A binder to this site on the bacterial DUF4440 domain-containing protein faced a mixed chemical problem. Aromatic and aliphatic side chains from helices, strands and loops lay among acidic, basic and hydroxyl groups, so nonpolar surface had to be covered without leaving buried polar groups unpaired. All structures and binding effects described here were computed predictions, not measurements.

Target sequence: MTDRAKDEALIREVVARATRAWDANDATAYAAEFTEDSDYVAFDGTLLRGREANRALHAGLFDSVLYGTRMEGSIESIRFLTDDVAVVHLTGSVAFAWQREVPKGRRSRNTWVLVRTADGWRVAAFHNTWVRPMPAEGPLVRLFGEYVRWRTARARANG

Starting nanobody sequence: QVQLQESGGGLVQAGGSLRLSCAASGSISRFIAVGWYRQAPGKLRELVAAIFSGIGPEYADSVKGRFTISRDNAKNTVYLQMNSLKAEDTAVYYCNAVEWRDNKFYQYWGQGTQVTVSS

Structure prediction before any mutation:
């Protein structure tokens, strides 16, 4: 065993500390779980390069539109790419202070890339997105596909 | 530097409606969030409604179903439609917006507009 199991426990503790930091609205403690040069992609596609950008954005948001919010989530999977690199998928959402529980239609999924450092496991890259399943078929999807095929054919005929 | 200016406040009878507008001096398409806060005398400022980029609006429980927040990026304006107004909605209403630009967080506030609901 038990080196992989120990590493999984340490990784779960990183997630737990990050969640506690969010619940305290503590941007410094939250960002401390990330590597200095980490990349953070927020829910709206904003890319933050480095721990300090991550801290600054979250400090600002906790002082404004995310004041009093809590993070609710669960780990879906932990997969080791190497002994020193892991990928975690987590589902959850942010609950506003007036919400007793996260609305069921407001879920996100995020990917955490963690690396082993001298000071423990840290998040090197983070990417968040809303869970909004796109239908593979349907009248609108078919109509758009027909348009794309028509547009493509015209572009090739002219070119 | 973006400037926000509210309008549309005033005196209204209970059960009535008002529409608040918040005009921005620049493009609002890049805001992470836009929202309305209110503060009644002797109370803390509270979030009333907000629109986050990429997700739908969120409302305080006390106004859900009665208030509607919206934005018009072409006009650089944020709106708060307030219906079925109650005396407890009496407050100064503030427009707020936040953005991330050039590796820095910016927050903008309007000066506020008074809404007074008489019984």
């Amino acid at each position: 065993m038990t080196d992989r199991a120990k590493d999984e426990a340490l990784i779960r503790e990183v997630v737990a500390r990050a969640t506690r930091a969010w619940d305290a609205n503590d941007a410094t403690a939250y960002a401390a779980e990330f590597t200095e040069d980490s990349d953070y992609v927020a829910f709206d596609g904003t890319l933050l390069r480095g721990r300090e950008a991550n801290r600054a954005l979250h400090a600002g948001l906790f002082d404004s539109v995310l004041y009093g919010t809590r993070m609710e989530g669960s780990i879906e999977s932990i997969r080791f790419l190497t002994d020193d690199v892991a990928v975690v998928h987590l589902t959850g959402s942010v609950a506003f202070a007036w919400q007793r529980e996260v609305p069921k239609g407001r879920r996100s999924r995020n990917t955490w890339v963690l690396v082993r450092t001298a000071d423990g496991w840290r998040v090197a890259a983070f990417h968040n997105t809303w869970v909004r399943p796109m239908p593979a078929e349907g009248p609108l999807v078919r109509l758009f596909g027909e348009y794309v095929r028509w547009r493509t054919a015209r572009a090739r005929a002219n070119g | 530097q973006v400037q926000l200016q509210e309008s549309g406040g005033g005196l209204v009878q209970a059960g009535g409606s008002l529409r608040l507008s918040c005009a921005a001096s620049g493009s609002i398409s890049r805001f992470i969030a836009v929202g309305w806060y209110r503060q009644a005398p002797g109370k803390l400022r509270e979030l009333v409604a907000a629109i986050f980029s990429g997700i739908g609006p969120e409302y305080a429980d006390s106004v859900k179903g009665r208030f509607t927040i919206s934005r018009d990026n072409a006009k650089n304006t944020v709106y708060l439609q307030m219906n079925s107004l109650k005396a407890e909605d009496t407050a100064v209403y503030y427009c707020n917006a936040v953005e991330w630009r050039d590796n820095k967080f910016y927050q903008y506030w309007g000066q506020g507009t008074q809404v007074t609901v008489s019984s």

Residues were numbered sequentially along each chain, not by an antibody convention. Each mutant was made from and compared with the incumbent, the best design up to that point.

## Mutant 1: position 96

Predicted effect on affinity, threonine in place of Asn96 in CDR3: strongly detrimental. The asparagine had only grazed target Val65, yet the mutant could not be placed on the target with confidence. So marginal a contact did not explain the result, and the starting design remained the incumbent.

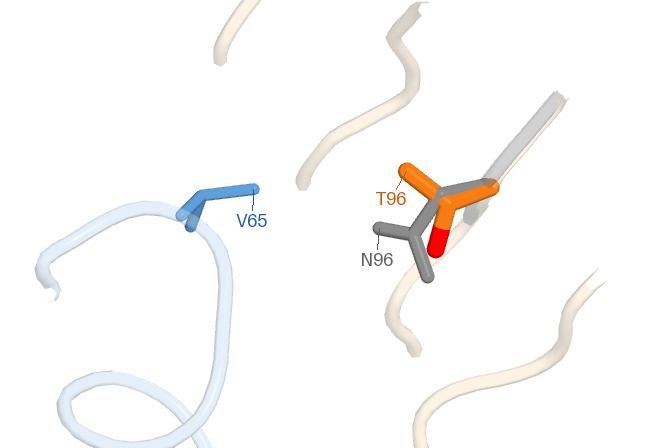
Threonine (orange) in place of Asn96 (gray), overlaid on the incumbent's pose beside target Val65 (blue). Dashes in these pictures mark polar contacts in a single prediction; the text follows the consensus of the predictions, so the two can differ.

## Mutant 2: positions 54 and 107

Arginine in place of Gly54 in CDR2 and leucine in place of Gln107 in CDR3 were evaluated together, and the mutant was predicted to bind far more loosely than the incumbent. Gly54 had made a backbone hydrogen bond to target Arg132, while Gln107 had brushed target Asp63 and Ser64. No reliable binding mode emerged. The glycine's position may have lacked room for arginine, but the two effects could not be separated, and both mutations were dropped.

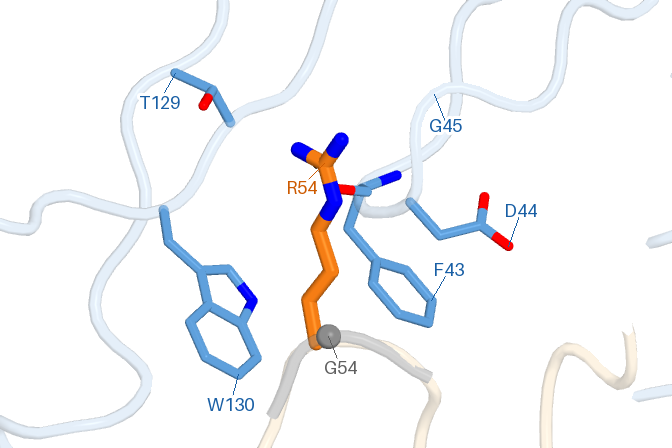
Arginine in place of Gly54, with target Phe43, Asp44, Gly45, Thr129 and Trp130.

## Mutant 3: positions 32 and 52

With histidine in place of Ile32 in CDR1 and tyrosine in place of Phe52 in CDR2, the direction of predicted binding was steeply downward. Both original residues had rested against target Phe43, and Phe52 had also met target Val65, Leu66 and Phe96. Adding polar groups to this nonpolar cluster was plausibly costly, although the mutant's pose was too uncertain to confirm it. Neither mutation was kept.

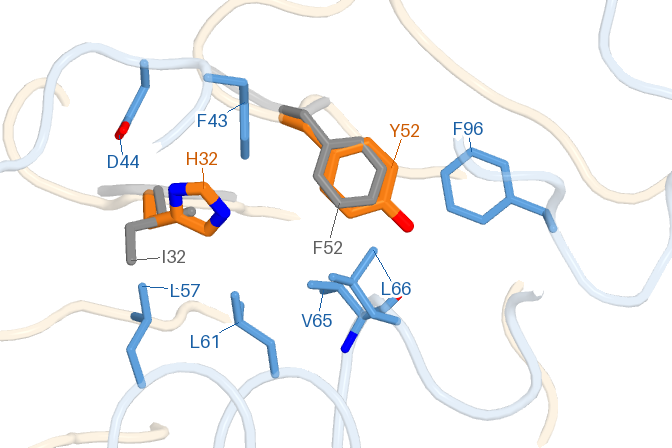
Histidine in place of Ile32 and tyrosine in place of Phe52, overlaid on the incumbent's pose near target Phe43, Val65, Leu66 and Phe96.

## Mutant 4: positions 52 and 55

Expected effect on affinity, isoleucine in place of Phe52 and methionine in place of Ile55, both in CDR2: beneficial. The smaller Ile52 retained contact with target Phe43 and Phe96 but gave up Val65 and Leu66. Whereas Ile55 had packed only against target Trp130, Met55 also reached target Phe96 and Arg106. Its longer, flexible side chain may have bridged these residues better, though neither mutation was tested alone. The pair was carried forward in a new incumbent.

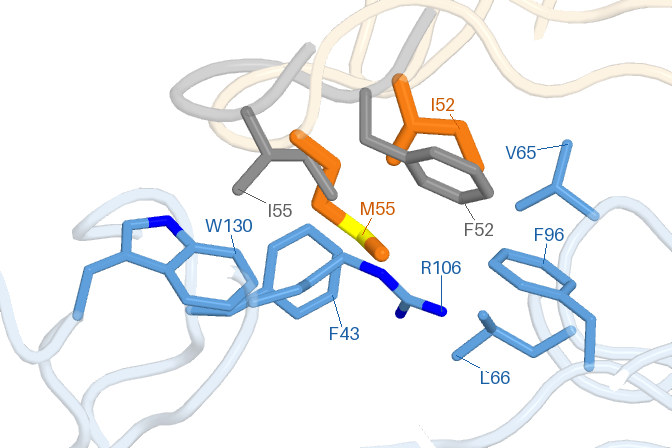
Isoleucine in place of Phe52 and methionine in place of Ile55, with target Phe43, Val65, Leu66, Phe96, Arg106 and Trp130.

## Mutant 5: position 53

The mutation evaluated was arginine in place of Ser53 in CDR2, and the result was modelled as a tighter binder than the incumbent. Serine had scarcely reached target Phe43 and Asp44. Arginine lay against Asp44, formed a salt bridge with it and hydrogen-bonded to target Thr46. Its length and positive charge probably suited this acidic spot, and the mutant became the incumbent.

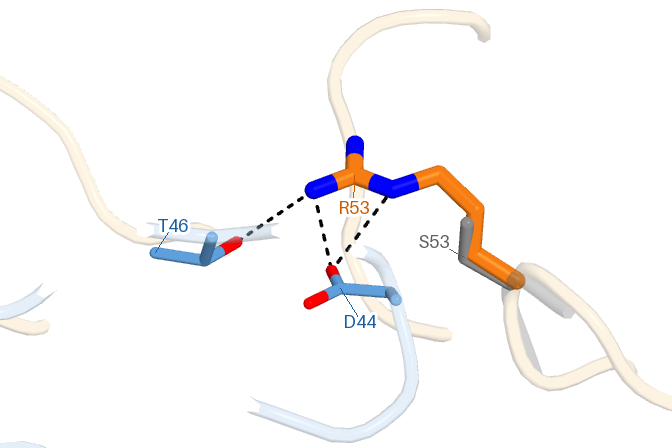
Arginine in place of Ser53, with target Asp44 and Thr46.

## Mutant 6: positions 54 and 107

For glutamine in place of Gly54 and arginine in place of Gln107, computed binding moved sharply downward. In the incumbent, Gly54 made backbone hydrogen bonds to target Trp130 and Arg132, and Gln107 hydrogen-bonded to target Asp63. Arginine might in principle have paired with that aspartate, but no dependable complex was obtained. Loss of the glycine was again a possible cause, and both mutations were discarded.

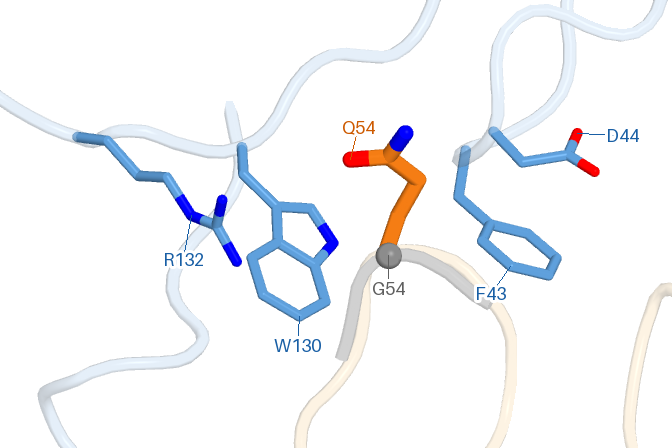
Glutamine in place of Gly54, with target Phe43, Asp44, Trp130 and Arg132.

## Mutant 7: positions 58 and 98

Modelled effect on affinity, isoleucine in place of Glu58 in CDR2 and aspartate in place of Val98 in CDR3: beneficial. Glu58 had packed against target Phe96 and Arg106, with a salt bridge to the latter and a hydrogen bond to target Gln99. Isoleucine kept only the Phe96 contact. Binder Asp98 gained a hydrogen bond to target Ser64, whereas valine had merely skimmed Leu61 and Ser64.

Elsewhere, binder Tyr37 lost its hydrogen bonds to the backbone of target Ser64 and Val65, and binder Leu47 parted from target Trp98. Given these losses, the contacts did not readily explain the improvement, although avoiding the cost of desolvating Glu58 may have helped. Both mutations entered the incumbent.

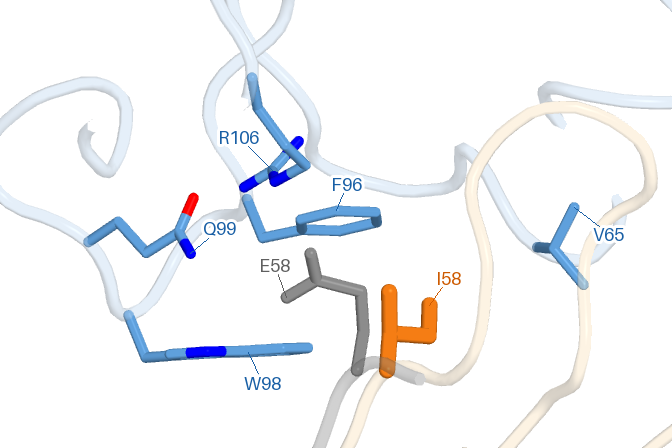
Isoleucine in place of Glu58, with target Val65, Phe96, Trp98, Gln99 and Arg106.

## Mutant 8: positions 53 and 54

Aspartate in place of Arg53 and leucine in place of Gly54 were assessed next, and the mutant was expected to bind much more loosely than the incumbent. Asp53 put a negative charge beside target Asp44, replacing the salt bridge with likely repulsion, and the hydrogen bond to target Thr46 disappeared. Leu54 pressed against target Phe43 and Asp44 without the backbone hydrogen bond to Trp130, while binder Ile52 lost contact with Phe43. Either mutation could have contributed, and neither was retained.

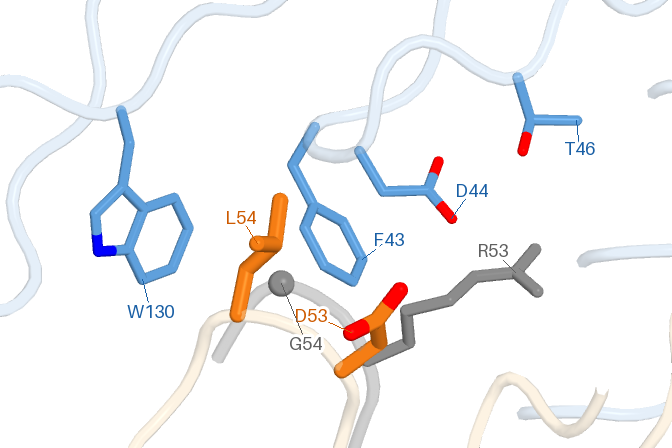
Aspartate in place of Arg53 and leucine in place of Gly54, with target Phe43, Asp44, Thr46 and Trp130.

## Mutant 9: positions 52 and 54

Glycine in place of Ile52 and arginine in place of Gly54 sent predicted binding far downward. The first removed a side chain that by now rested on target Phe43 and Val65. The second added bulk where the backbone bonded to target Trp130. Lost packing and crowding were reasonable explanations, but no trustworthy pose was available to check them. The incumbent stood.

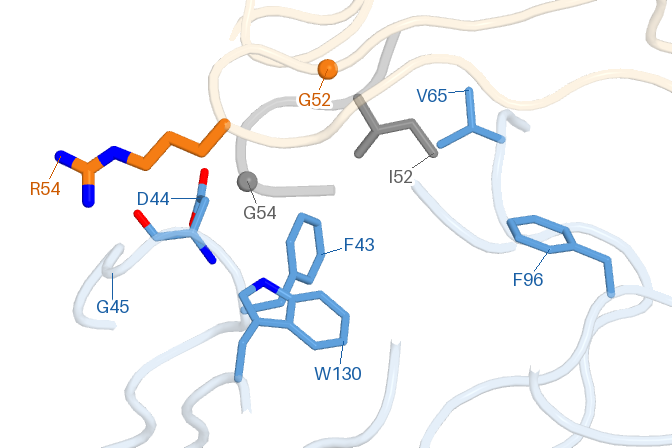
Glycine in place of Ile52 and arginine in place of Gly54, overlaid on the incumbent's pose near target Phe43, Asp44, Val65 and Trp130.

## Mutant 10: positions 32 and 33

Computed effect on affinity, lysine in place of Ile32 and leucine in place of Ala33, both in CDR1: severely detrimental. Ile32 had lightly touched target Asp44, Leu57 and Leu61, and Ala33 had sat against target Val65. The mutant's placement was uncertain. A charge near the target leucines or excess bulk against Val65 might have been responsible, and the pair was set aside.

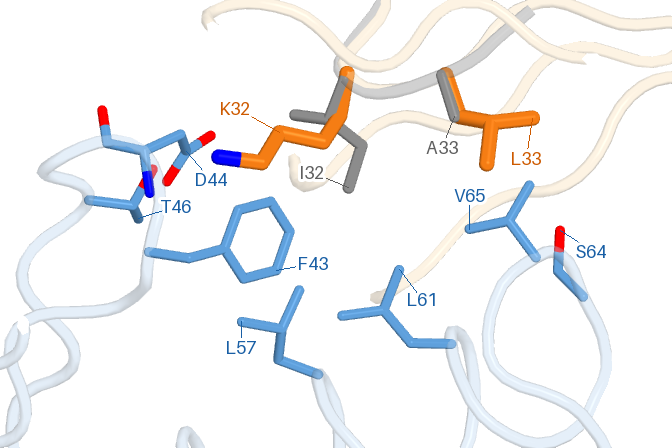
Lysine in place of Ile32 and leucine in place of Ala33, overlaid on the incumbent's pose near target Asp44, Leu57, Leu61 and Val65.

## Mutant 11: position 52

Histidine in place of Ile52 was evaluated alone and gave a looser predicted binder than the incumbent. Histidine still met target Phe43 but exchanged Val65 for Asp44. Binder Tyr37 gained packing on target Ser64 and recovered its hydrogen bonds to the Ser64 and Val65 backbone, while binder Trp100 lost target Ala56. The polar ring apparently suited this nonpolar patch less well than isoleucine, which was retained.

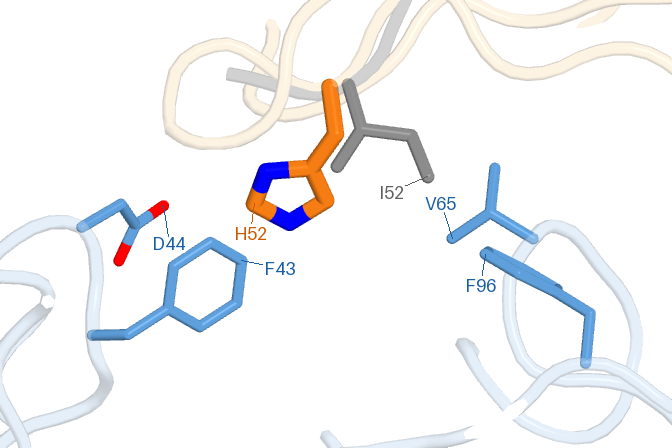
Histidine in place of Ile52, with target Phe43, Asp44, Val65 and Phe96.

## Mutant 12: positions 55 and 98

With glycine in place of Met55 and leucine in place of Asp98, the direction of modelled binding was strongly downward. Methionine had spanned target Phe96, Arg106 and Trp130, whereas glycine made only glancing contact with Phe43 and Trp130. Leu98 traded the hydrogen bond to target Ser64 for packing against Ser64 and Val65, and binder Ile52 lost its Val65 contact. The missing methionine probably left a gap, although its share of the loss was not isolated. Both mutations were rejected.

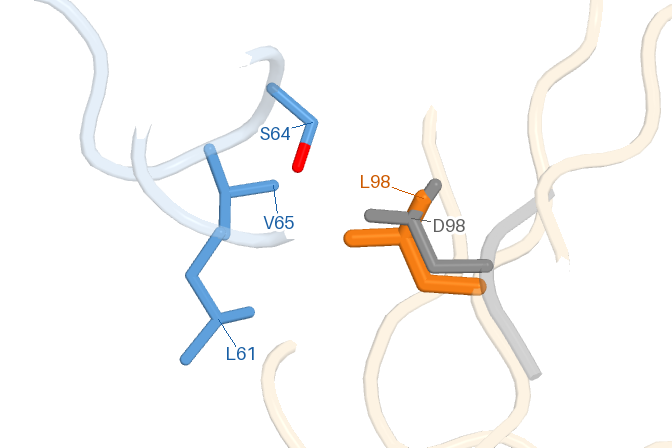
Leucine in place of Asp98, with target Leu61, Ser64 and Val65.

## Mutant 13: positions 32 and 54

Predicted effect on affinity, proline in place of both Ile32 and Gly54: highly detrimental. Of isoleucine's faint contacts, Pro32 kept only target Asp44. Pro54 lay against target Phe43, Asp44 and Trp130, but its backbone no longer bonded to Trp130, and binder Arg53 lost its hydrogen bond to target Thr46. New contacts from binder Ile52, Trp100 and Asn103, to target Phe96, Thr46 and the Arg49 backbone respectively, did not compensate. The rigid prolines may have strained their loops, and neither was adopted.

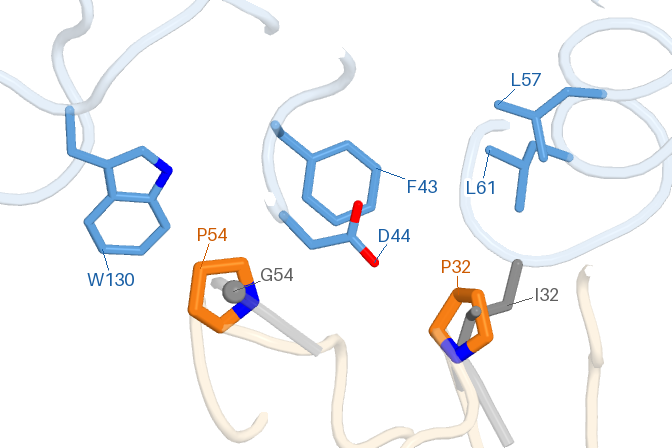
Proline in place of both Ile32 and Gly54, with target Phe43, Asp44, Leu57, Leu61 and Trp130.

## Mutant 14: positions 52 and 53

Phenylalanine in place of Ile52 and serine in place of Arg53, both reversions to starting residues, yielded a binder computed to be looser than the incumbent. Phe52 added target Leu61 and Leu66 to the Phe43 and Val65 contacts. Ser53 touched and hydrogen-bonded to target Asp44 but supplied neither the salt bridge nor the bond to Thr46. The broader packing seemingly did not offset the loss of arginine, and the incumbent was unchanged.

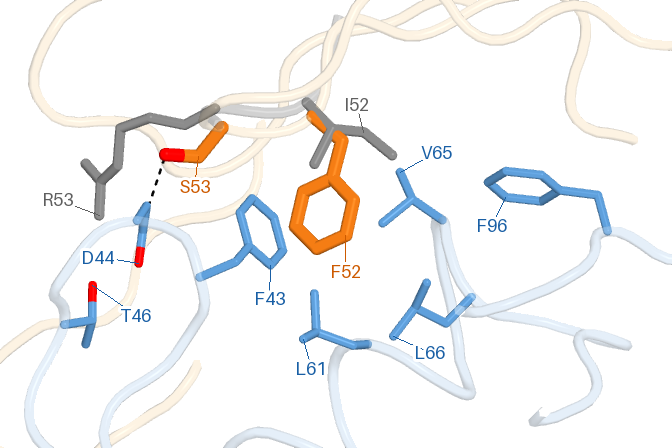
Phenylalanine in place of Ile52 and serine in place of Arg53, with target Phe43, Asp44, Thr46, Leu61, Val65 and Leu66.

## Mutant 15: position 32

For proline in place of Ile32 alone, expected binding turned steeply downward. Light contacts with target Leu57 and Leu61 vanished, leaving only that with Asp44. Binder Tyr37 gained packing on target Ser64 and a hydrogen bond to the Val65 backbone, and binder Trp100 exchanged target Ala56 for Thr46. These modest shifts did not account for the loss, which may have reflected an altered CDR1 backbone. This mutation could thus have sufficed to explain mutant 13, and it was not kept.

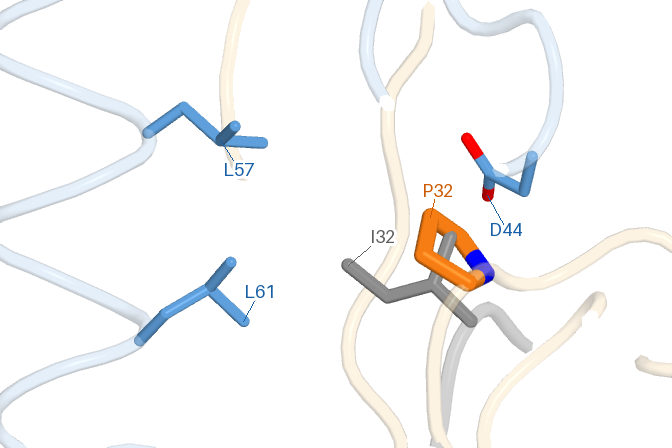
Proline in place of Ile32, with target Asp44, Leu57 and Leu61.

## Mutant 16: position 53

Expected effect on affinity, isoleucine in place of Arg53: detrimental. Isoleucine still lay against target Asp44 but could form neither the salt bridge nor the hydrogen bond to target Thr46. This suggested that arginine's polar interactions mattered beyond its packing, and Arg53 stayed.

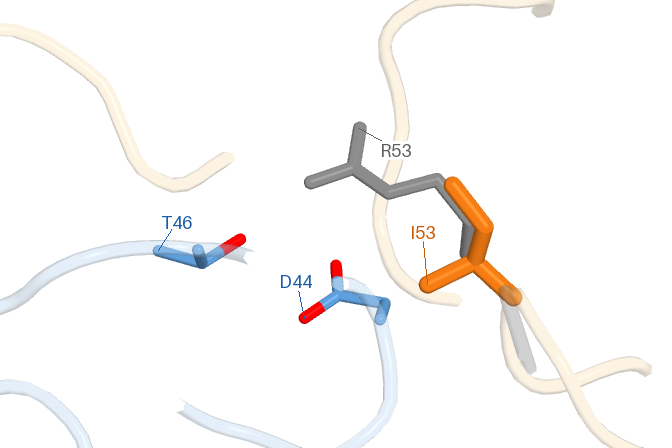
Isoleucine in place of Arg53, with target Asp44 and Thr46.

## The resulting design and the target's preferences

The best design overall was mutant 7, which had a confidently modelled interface and was predicted to bind far better than the starting nanobody. It carried isoleucine in place of Phe52, arginine in place of Ser53, methionine in place of Ile55, isoleucine in place of Glu58 and aspartate in place of Val98.

Final nanobody sequence: QVQLQESGGGLVQAGGSLRLSCAASGSISRFIAVGWYRQAPGKLRELVAAIIRGMGPIYADSVKGRFTISRDNAKNTVYLQMNSLKAEDTAVYYCNADEWRDNKFYQYWGQGTQVTVSS

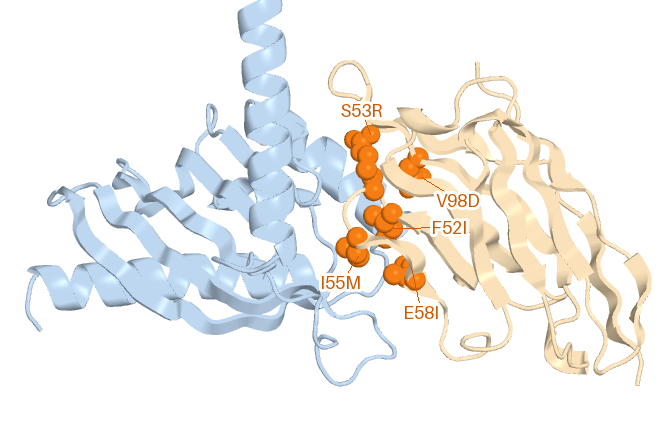
The whole final complex, with the target in pale blue, the binder in pale orange and side chains that differ from the start as orange spheres.

The predictions favored a largely nonpolar CDR2 bearing a well-placed positive charge. The clearest preference was for arginine at binder position 53, facing target Asp44 and Thr46. Around it, they favored a hydrophobic residue at 52 against target Phe43 and Val65, and a long, flexible one at 55 across target Phe96, Arg106 and Trp130. Isoleucine at 58, against target Phe96, and aspartate at 98, bonded to target Ser64, were favored as a pair.

The rest of the interface came from unchanged residues. Binder Ala33 met target Val65, and binder Gln107 hydrogen-bonded to target Ser64. Binder Trp100 and Phe105 covered the helical surface around target Leu57, and framework Asp61 lay against target Trp98, although alternatives to these three were never tried.

The predictions disfavored removing the positive charge at binder position 53 and introducing histidine at 52, proline at 32 or threonine at 96, the last two showing that residues with little direct contact could still matter. Every mutant lacking Gly54 fared far worse, so keeping that glycine appeared prudent, although each also carried a second mutation.